User: The target is a Rieske domain-containing protein from Corynebacterium.

Target sequence: MTHLVLIAAVDELSPGTIRVFPREDTGLGAPLALVRDLNGEFHAVEDSCPHVGASFGRGVVHPDAVIECPLHHGLWCLRSGDAVRYPARTPAKIRRVEVREGGVWVSAGG

Starting nanobody, numbered sequentially: QVQLQESGGGLVQAGGSLRLSCAASGNTAGLGSMGWYRQAPGKEREFVAAISRRGSTAYADSVKGRFTISRDNAKNTVYLQMNSLKPEDTAVYYCASGSLEYWGQGTQVTVSS

In silico complex, binder last:
Amino acid sequence: MTHLVLIAAVDELSPGTIRVFPREDTGLGAPLALVRDLNGEFHAVEDSCPHVGASFGRGVVHPDAVIECPLHHGLWCLRSGDAVRYPARTPAKIRRVEVREGGVWVSAGG
Amino acid sequence: QVQLQESGGGLVQAGGSLRLSCAASGNTAGLGSMGWYRQAPGKEREFVAAISRRGSTAYADSVKGRFTISRDNAKNTVYLQMNSLKPEDTAVYYCASGSLEYWGQGTQVTVSS
Repeated sequence: MTHLVLIAAVDELSPGTIRVFPREDTGLGAPLALVRDLNGEFHAVEDSCPHVGASFGRGVVHPDAVIECPLHHGLWCLRSGDAVRYPARTPAKIRRVEVREGGVWVSAGG
Repeated sequence: QVQLQESGGGLVQAGGSLRLSCAASGNTAGLGSMGWYRQAPGKEREFVAAISRRGSTAYADSVKGRFTISRDNAKNTVYLQMNSLKPEDTAVYYCASGSLEYWGQGTQVTVSS
């Protein structure tokens, strides 16, 4: 059984925003960046830029579910984790997200 | 290990109220979100409400507006305030960690018409 944990209510994030959750808030093995893209869809990525480990939390949300790391401006696809623009090369770690019951739920553990 | 213990169940007339508590003990430092589930005889267990560590909440449609989940992190306790109870709310209510790894033993709520 895939299990999910509630991390936020849907109305807590505006489109184009990023919120970081420490491990203690979610019970996951690493900090999580929750992103609401410009179309209003939610995505979750481990909050460690694969380039040098910077947090995505002060990054930029671009069209087509792409996130920019704030430190060296690499781009990653939030759906697949694929690197999009140098210095991004290693894929980002994507976590499953579901929106239900007015909440945003993310897969716990692995 | 974490142990979850529910309390506050009982028999109540339709339209009445009950407050359930779920006390967590043991190694609770890693507990994040918590939730309430219920199971009526002959039915599958269903989601009732959840609360994140920061206090964000989610509710099943069948209980929205009537039930309120809350938590006191200092006491490691989660509450379910159940108002305007209906006979269809009759069930065993379980507290669970958000990962569903830990469950309480359940507390019976019976709502008579």

Reply: All structures and binding changes here are computed from modelled interfaces, not measured.

User: What does G32S do in the first round?

Reply: Predicted affinity increases sharply. In CDR1, Gly32 only grazes the target's Glu24 and Asp25. Serine extends that light contact to Val5 and Thr26, and the binder's Arg53 now packs against Glu24. The new contacts are modest for such a gain, so serine may also steady the loop, being less flexible than glycine. G32S enters the working design.

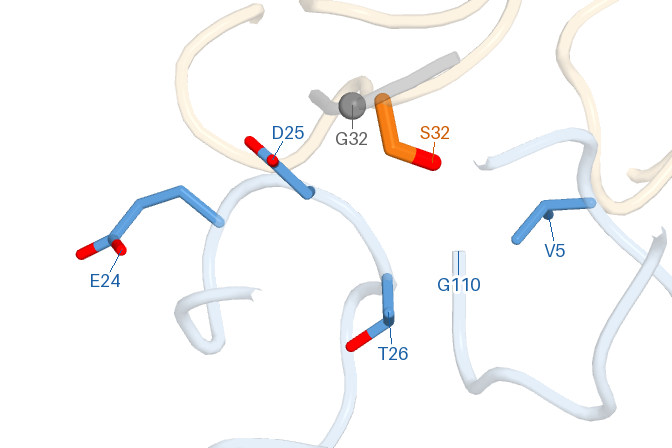
G32S near target Val5, Glu24, Asp25 and Thr26, with the old side chain gray, the new one orange and target residues blue. The close-ups each come from a single predicted structure, whose polar contacts are dashed; some don't hold up in repeat predictions, and the text doesn't count them.

User: What about S33M+S56N?

Reply: Predicted affinity decreases, so the pair is dropped. Ser33 in CDR1 hydrogen-bonds to the backbone of target Leu6, while Ser56 in CDR2 packs on target Ala8 and hydrogen-bonds to Glu12. Methionine spreads over Leu6, Ile7 and Ala8 without that bond, and asparagine bonds to Asp11 instead. The pose shifts, creating contacts elsewhere but pulling the binder's Ala50 off Trp105 and Ser52 off Leu6 and Ile7. The larger side chains probably disturb a close fit.

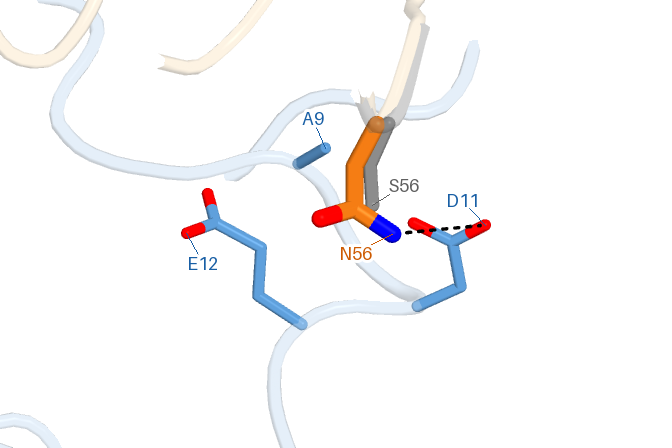
S56N near target Ala9, Asp11 and Glu12, with the old binder laid onto the new pose.

User: How does R53H+Y59F fare in CDR2?

Reply: It decreases predicted affinity and is not kept. Arg53 packs on the target's Glu24 and Asp25, whereas histidine reaches only Asp25. Phe59 preserves Tyr59's backbone hydrogen bond to target Glu101, and Ser32 gains one to target Thr26. A shorter, mostly neutral side chain at 53 plausibly suits the acidic patch less well, though its effect is not isolated.

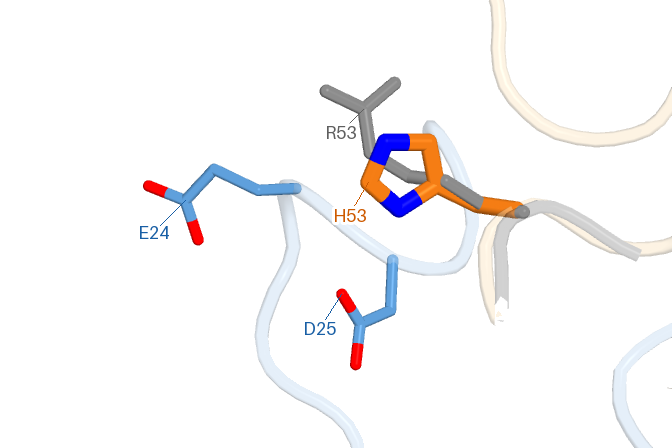
R53H beside target Glu24 and Asp25.

User: And S33N+R54E?

Reply: There is a large decrease in predicted affinity, with no reliable pose, and both are discarded. Arg54 in CDR2 forms a salt bridge with target Asp25, so glutamate would set like charges together. Asparagine might also upset Ser33's bond to the Leu6 backbone. Either could contribute.

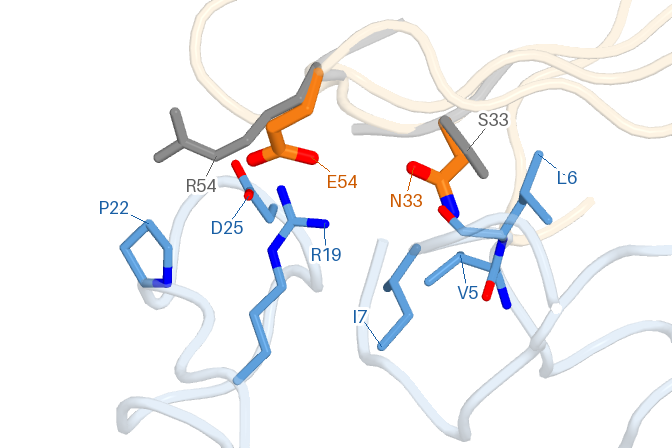
S33N+R54E laid onto the earlier pose, near target Val5, Leu6, Ile7 and Asp25.

User: What happens in CDR3 with S99N+L100I?

Reply: Predicted affinity increases, and both join the working design. Ser99 brushes the target's Thr2 and Val5, and Leu100 its Met1 and Thr2. Afterwards, Asn99 lightly touches His3, Val5 and Ala108, and Ile100 just His3. The binder's Ser33 adds packing on Val5, but these small changes do not clearly explain the gain.

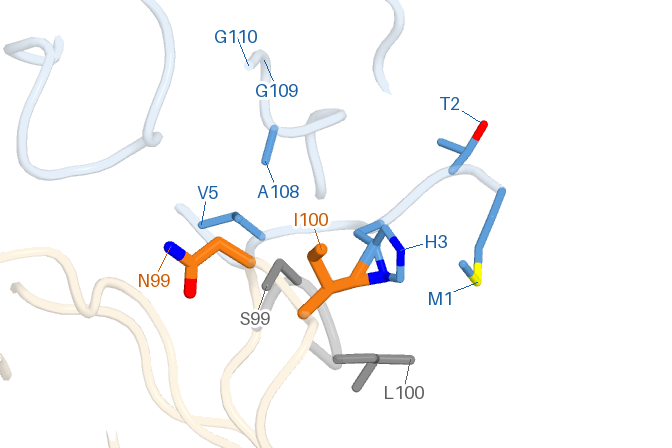
S99N+L100I near target Met1, Thr2, His3, Val5 and Ala108.

User: From there, what does N99S+I100T do?

Reply: Predicted affinity is essentially unchanged, so Asn99 and Ile100 stay. Serine skims target His3, Leu4 and Val5, while threonine's faint contact is with Thr2 instead of His3. One set of glancing contacts replaces another, suggesting that neither asparagine nor isoleucine is essential.

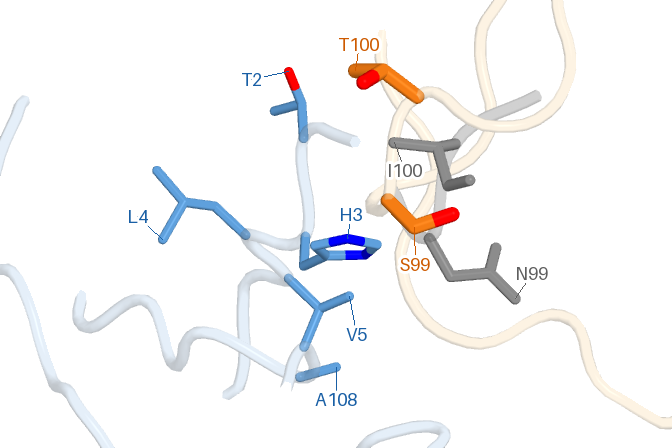
N99S+I100T near target Thr2, His3, Leu4 and Val5.

User: And N99G+I100G?

Reply: This pair increases predicted affinity and is carried forward. Light contacts give way to backbone-to-backbone hydrogen bonds, from Gly99 to target Leu4 and from Gly100 to target Thr2. The framework engages too, with Tyr37 and Trp103 packing on Thr2, and Phe47 on Met1. Removing the side chains probably lets CDR3 lie closely along the target's N-terminal segment.

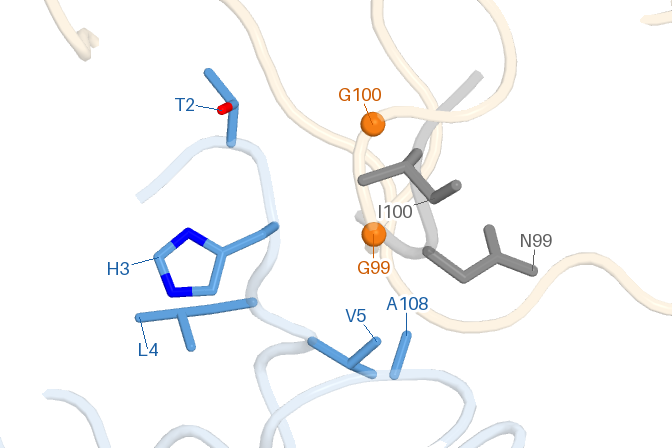
N99G+I100G alongside target Thr2, His3, Leu4 and Val5.

User: What follows from G99K+G100V?

Reply: A decrease in predicted affinity, so the glycines remain. Lys99 packs on target Gly27 and Ala108 and hydrogen-bonds to Gly27's backbone, but Val100 finds no stable contact. Both glycine backbone bonds disappear, along with the packing of Tyr37 and Trp103 on target Thr2. Lysine's new contacts apparently cannot replace the close backbone pairing.

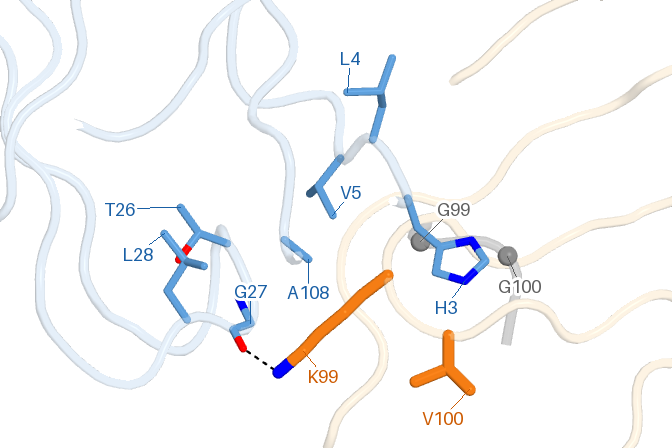
G99K+G100V near target Leu4, Val5, Gly27 and Ala108.

User: How about S52N+R53Q?

Reply: Predicted affinity decreases steeply, no dependable pose emerges, and the pair is set aside. In CDR2, Ser52 sits against target Leu6 and Ile7, where asparagine may be too large. Glutamine also removes Arg53's positive charge beside Glu24 and Asp25. The two effects cannot be separated.

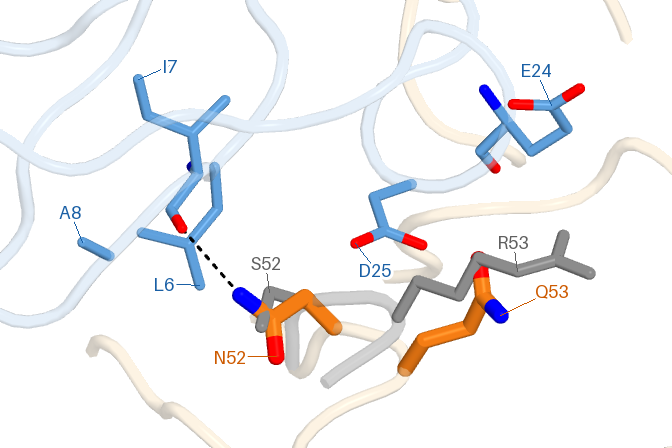
S52N+R53Q near target Leu6, Ile7, Glu24 and Asp25.

User: What does S32Y change?

Reply: Predicted affinity holds about level, and Ser32 stays. Tyrosine packs on the target's Glu24, Asp25, Thr26 and Gly27, which serine only brushes. Gly99 gains a backbone bond to target Thr2, but Arg53 loses its packing on Glu24. There seems to be room for a ring here, with gains and losses perhaps cancelling.

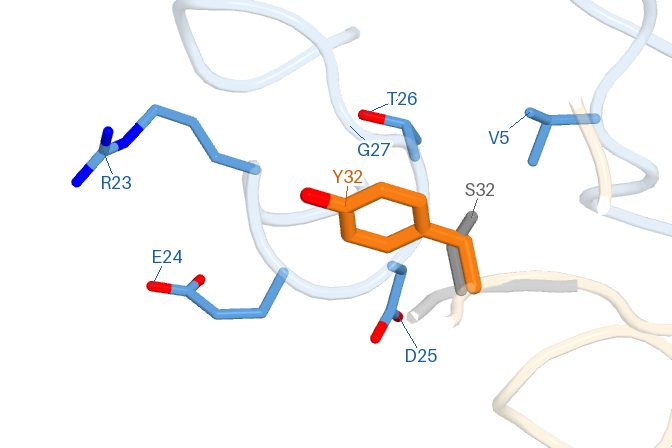
S32Y near target Glu24, Asp25, Thr26 and Gly27.

User: And L31V, next door?

Reply: With valine, predicted affinity decreases, so Leu31 is retained. Leucine makes only slight contact with target Glu24, and valine has no consistent contact. Further away, the binder loses Tyr37's packing on Thr2, Phe47's on Met1 and Gly100's backbone bond to Thr2. Leu31 may support the binding loops indirectly, since its own contact explains little.

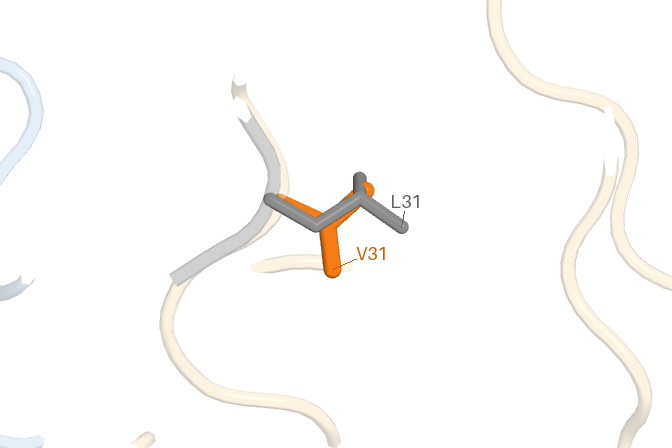
L31V, with no target residue close enough to be drawn.

User: What comes of T57M+Y59S?

Reply: No real change in predicted affinity, and the working design stands. Threonine or methionine at 57 just grazes target Leu6 and Ala9, and tyrosine or serine at 59 does the same with Glu101. These CDR2 side chains appear peripheral.

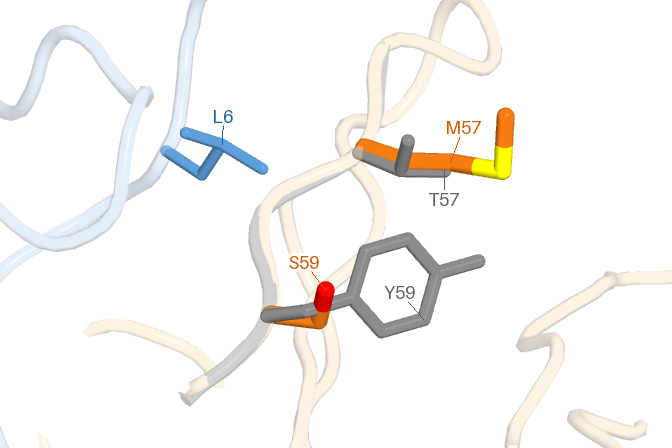
T57M+Y59S near target Leu6.

User: What about S56D?

Reply: Predicted affinity decreases, leaving Ser56 in place. Aspartate still packs on target Ala8, but serine's hydrogen bond to Glu12 is replaced by two negative charges close together, the likely cause. Arg53 also loses contact with Glu24, while Ser32 gains packing and a hydrogen bond with target Thr26.

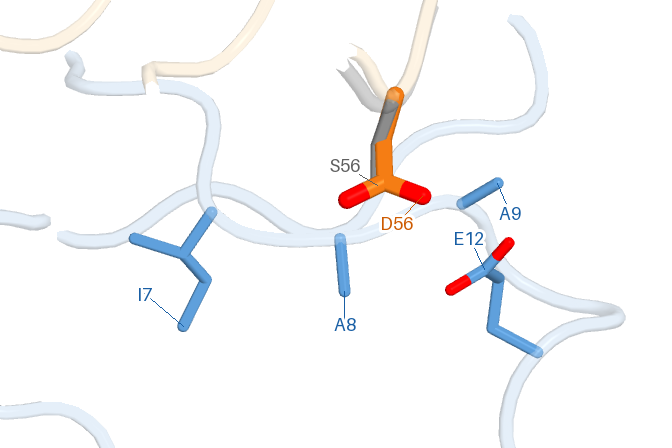
S56D near target Ala8, Ala9 and Glu12.

User: How does S52T+S56Y turn out?

Reply: Predicted affinity decreases greatly, without a trustworthy pose, so neither is adopted. Threonine adds a branch where Ser52 meets target Leu6 and Ile7, and tyrosine puts a large ring where Ser56 meets Ala8 and Glu12. Crowding at either site is plausible.

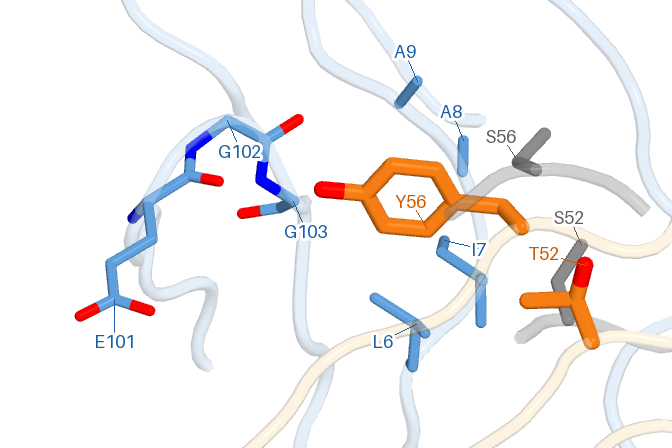
S52T+S56Y near target Leu6, Ile7, Ala8 and Ala9.

User: And S52W alone?

Reply: This substitution brings a large decrease in predicted affinity and is dropped. No convincing pose is found, and here position 52 alone is responsible. Although target Leu6 and Ile7 are hydrophobic, the space that serine fills against them is probably far too small for tryptophan.

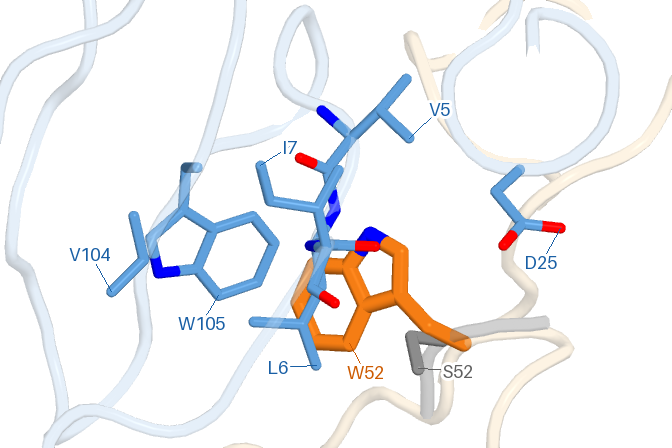
S52W laid onto the earlier pose, near target Leu6, Ile7 and Trp105.

User: What about S33I+S52W?

Reply: Again predicted affinity decreases sharply with no reliable pose, and both serines stay. Ser33 packs on target Val5 and Leu6 and bonds to the Leu6 backbone, a bond isoleucine's side chain cannot make. Since Trp52 already disrupts the modelled complex alone, this round shows only that Ile33 does not rescue it.

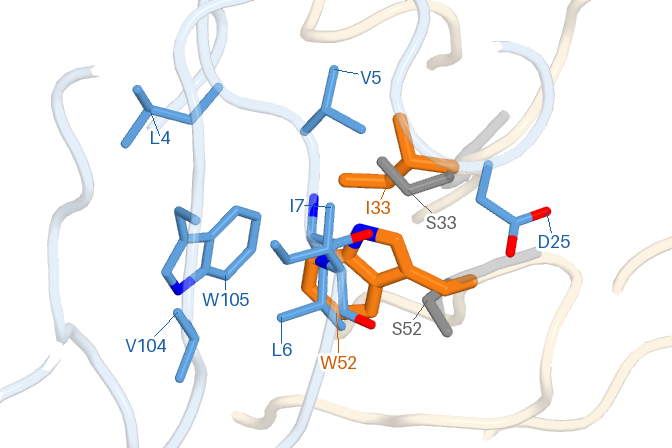
S33I+S52W laid onto the earlier pose, near target Val5, Leu6, Ile7 and Trp105.

User: What does R54K+G98D do?

Reply: It decreases predicted affinity and is not carried forward. Lys54 still packs on target Asp25 but lacks arginine's salt bridge, despite its positive charge. In CDR3, Gly98 skims target Leu4 and Val5, whereas aspartate presses a charged side chain against Val5. The binder's Arg53 and Glu101 gain packing on Thr26 and His3 respectively, but Tyr37, Phe47 and Ala50 lose theirs on Thr2, Met1 and Leu6. Both the missing bridge and added bulk could matter.

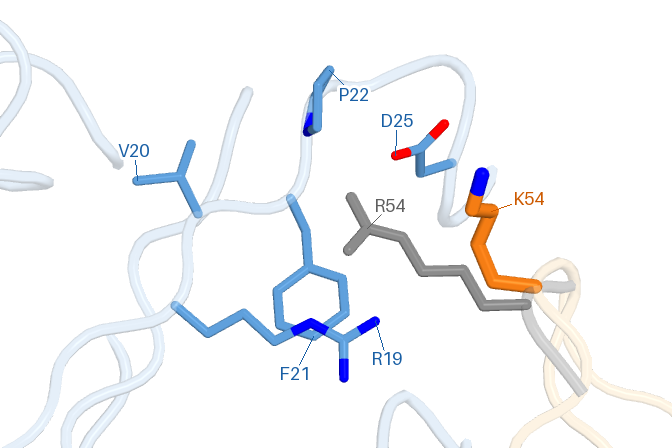
R54K near target Arg19, Phe21, Pro22 and Asp25.

User: Which design is best overall, and what does this target want?

Reply: The best carries G32S+S99G+L100G relative to the start, with a large increase in predicted affinity and a confidently modelled interface.

Final sequence: QVQLQESGGGLVQAGGSLRLSCAASGNTAGLSSMGWYRQAPGKEREFVAAISRRGSTAYADSVKGRFTISRDNAKNTVYLQMNSLKPEDTAVYYCASGGGEYWGQGTQVTVSS

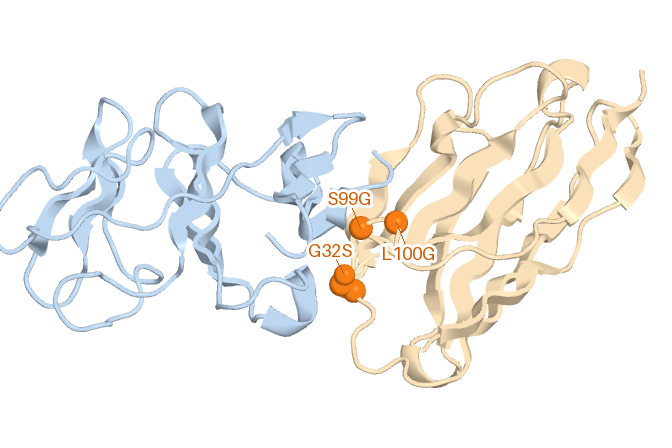
The final complex, target pale blue and binder pale orange, with side chains that differ from the start as orange spheres.

The predictions favor small residues along the target's N-terminal stretch. Glycines at binder positions 99 and 100 pair with the backbone of Leu4 and Thr2, Ser33 bonds to the backbone of Leu6, and Ser52 fits against Leu6 and Ile7. Around them, the binder's Ala50 and Ala58 cover Leu6, Phe47 and Ala50 meet Trp105, and Tyr37 and Trp103 pack on Thr2.

At the target's acidic sites, the predictions favor Arg53 beside Glu24 and Asp25, Arg54 bridging to Asp25, and a small neutral hydrogen-bond donor, Ser56, facing Glu12. They prefer leucine to valine at 31 and serine to glycine at 32, where tyrosine is also tolerated, while 57 and 59 appear permissive.

The clearest things to avoid are bulk at 52 and negative charge at 56. Paired substitutions also caution against enlarging 33 or 98, restoring side chains at 99 and 100, and replacing either arginine.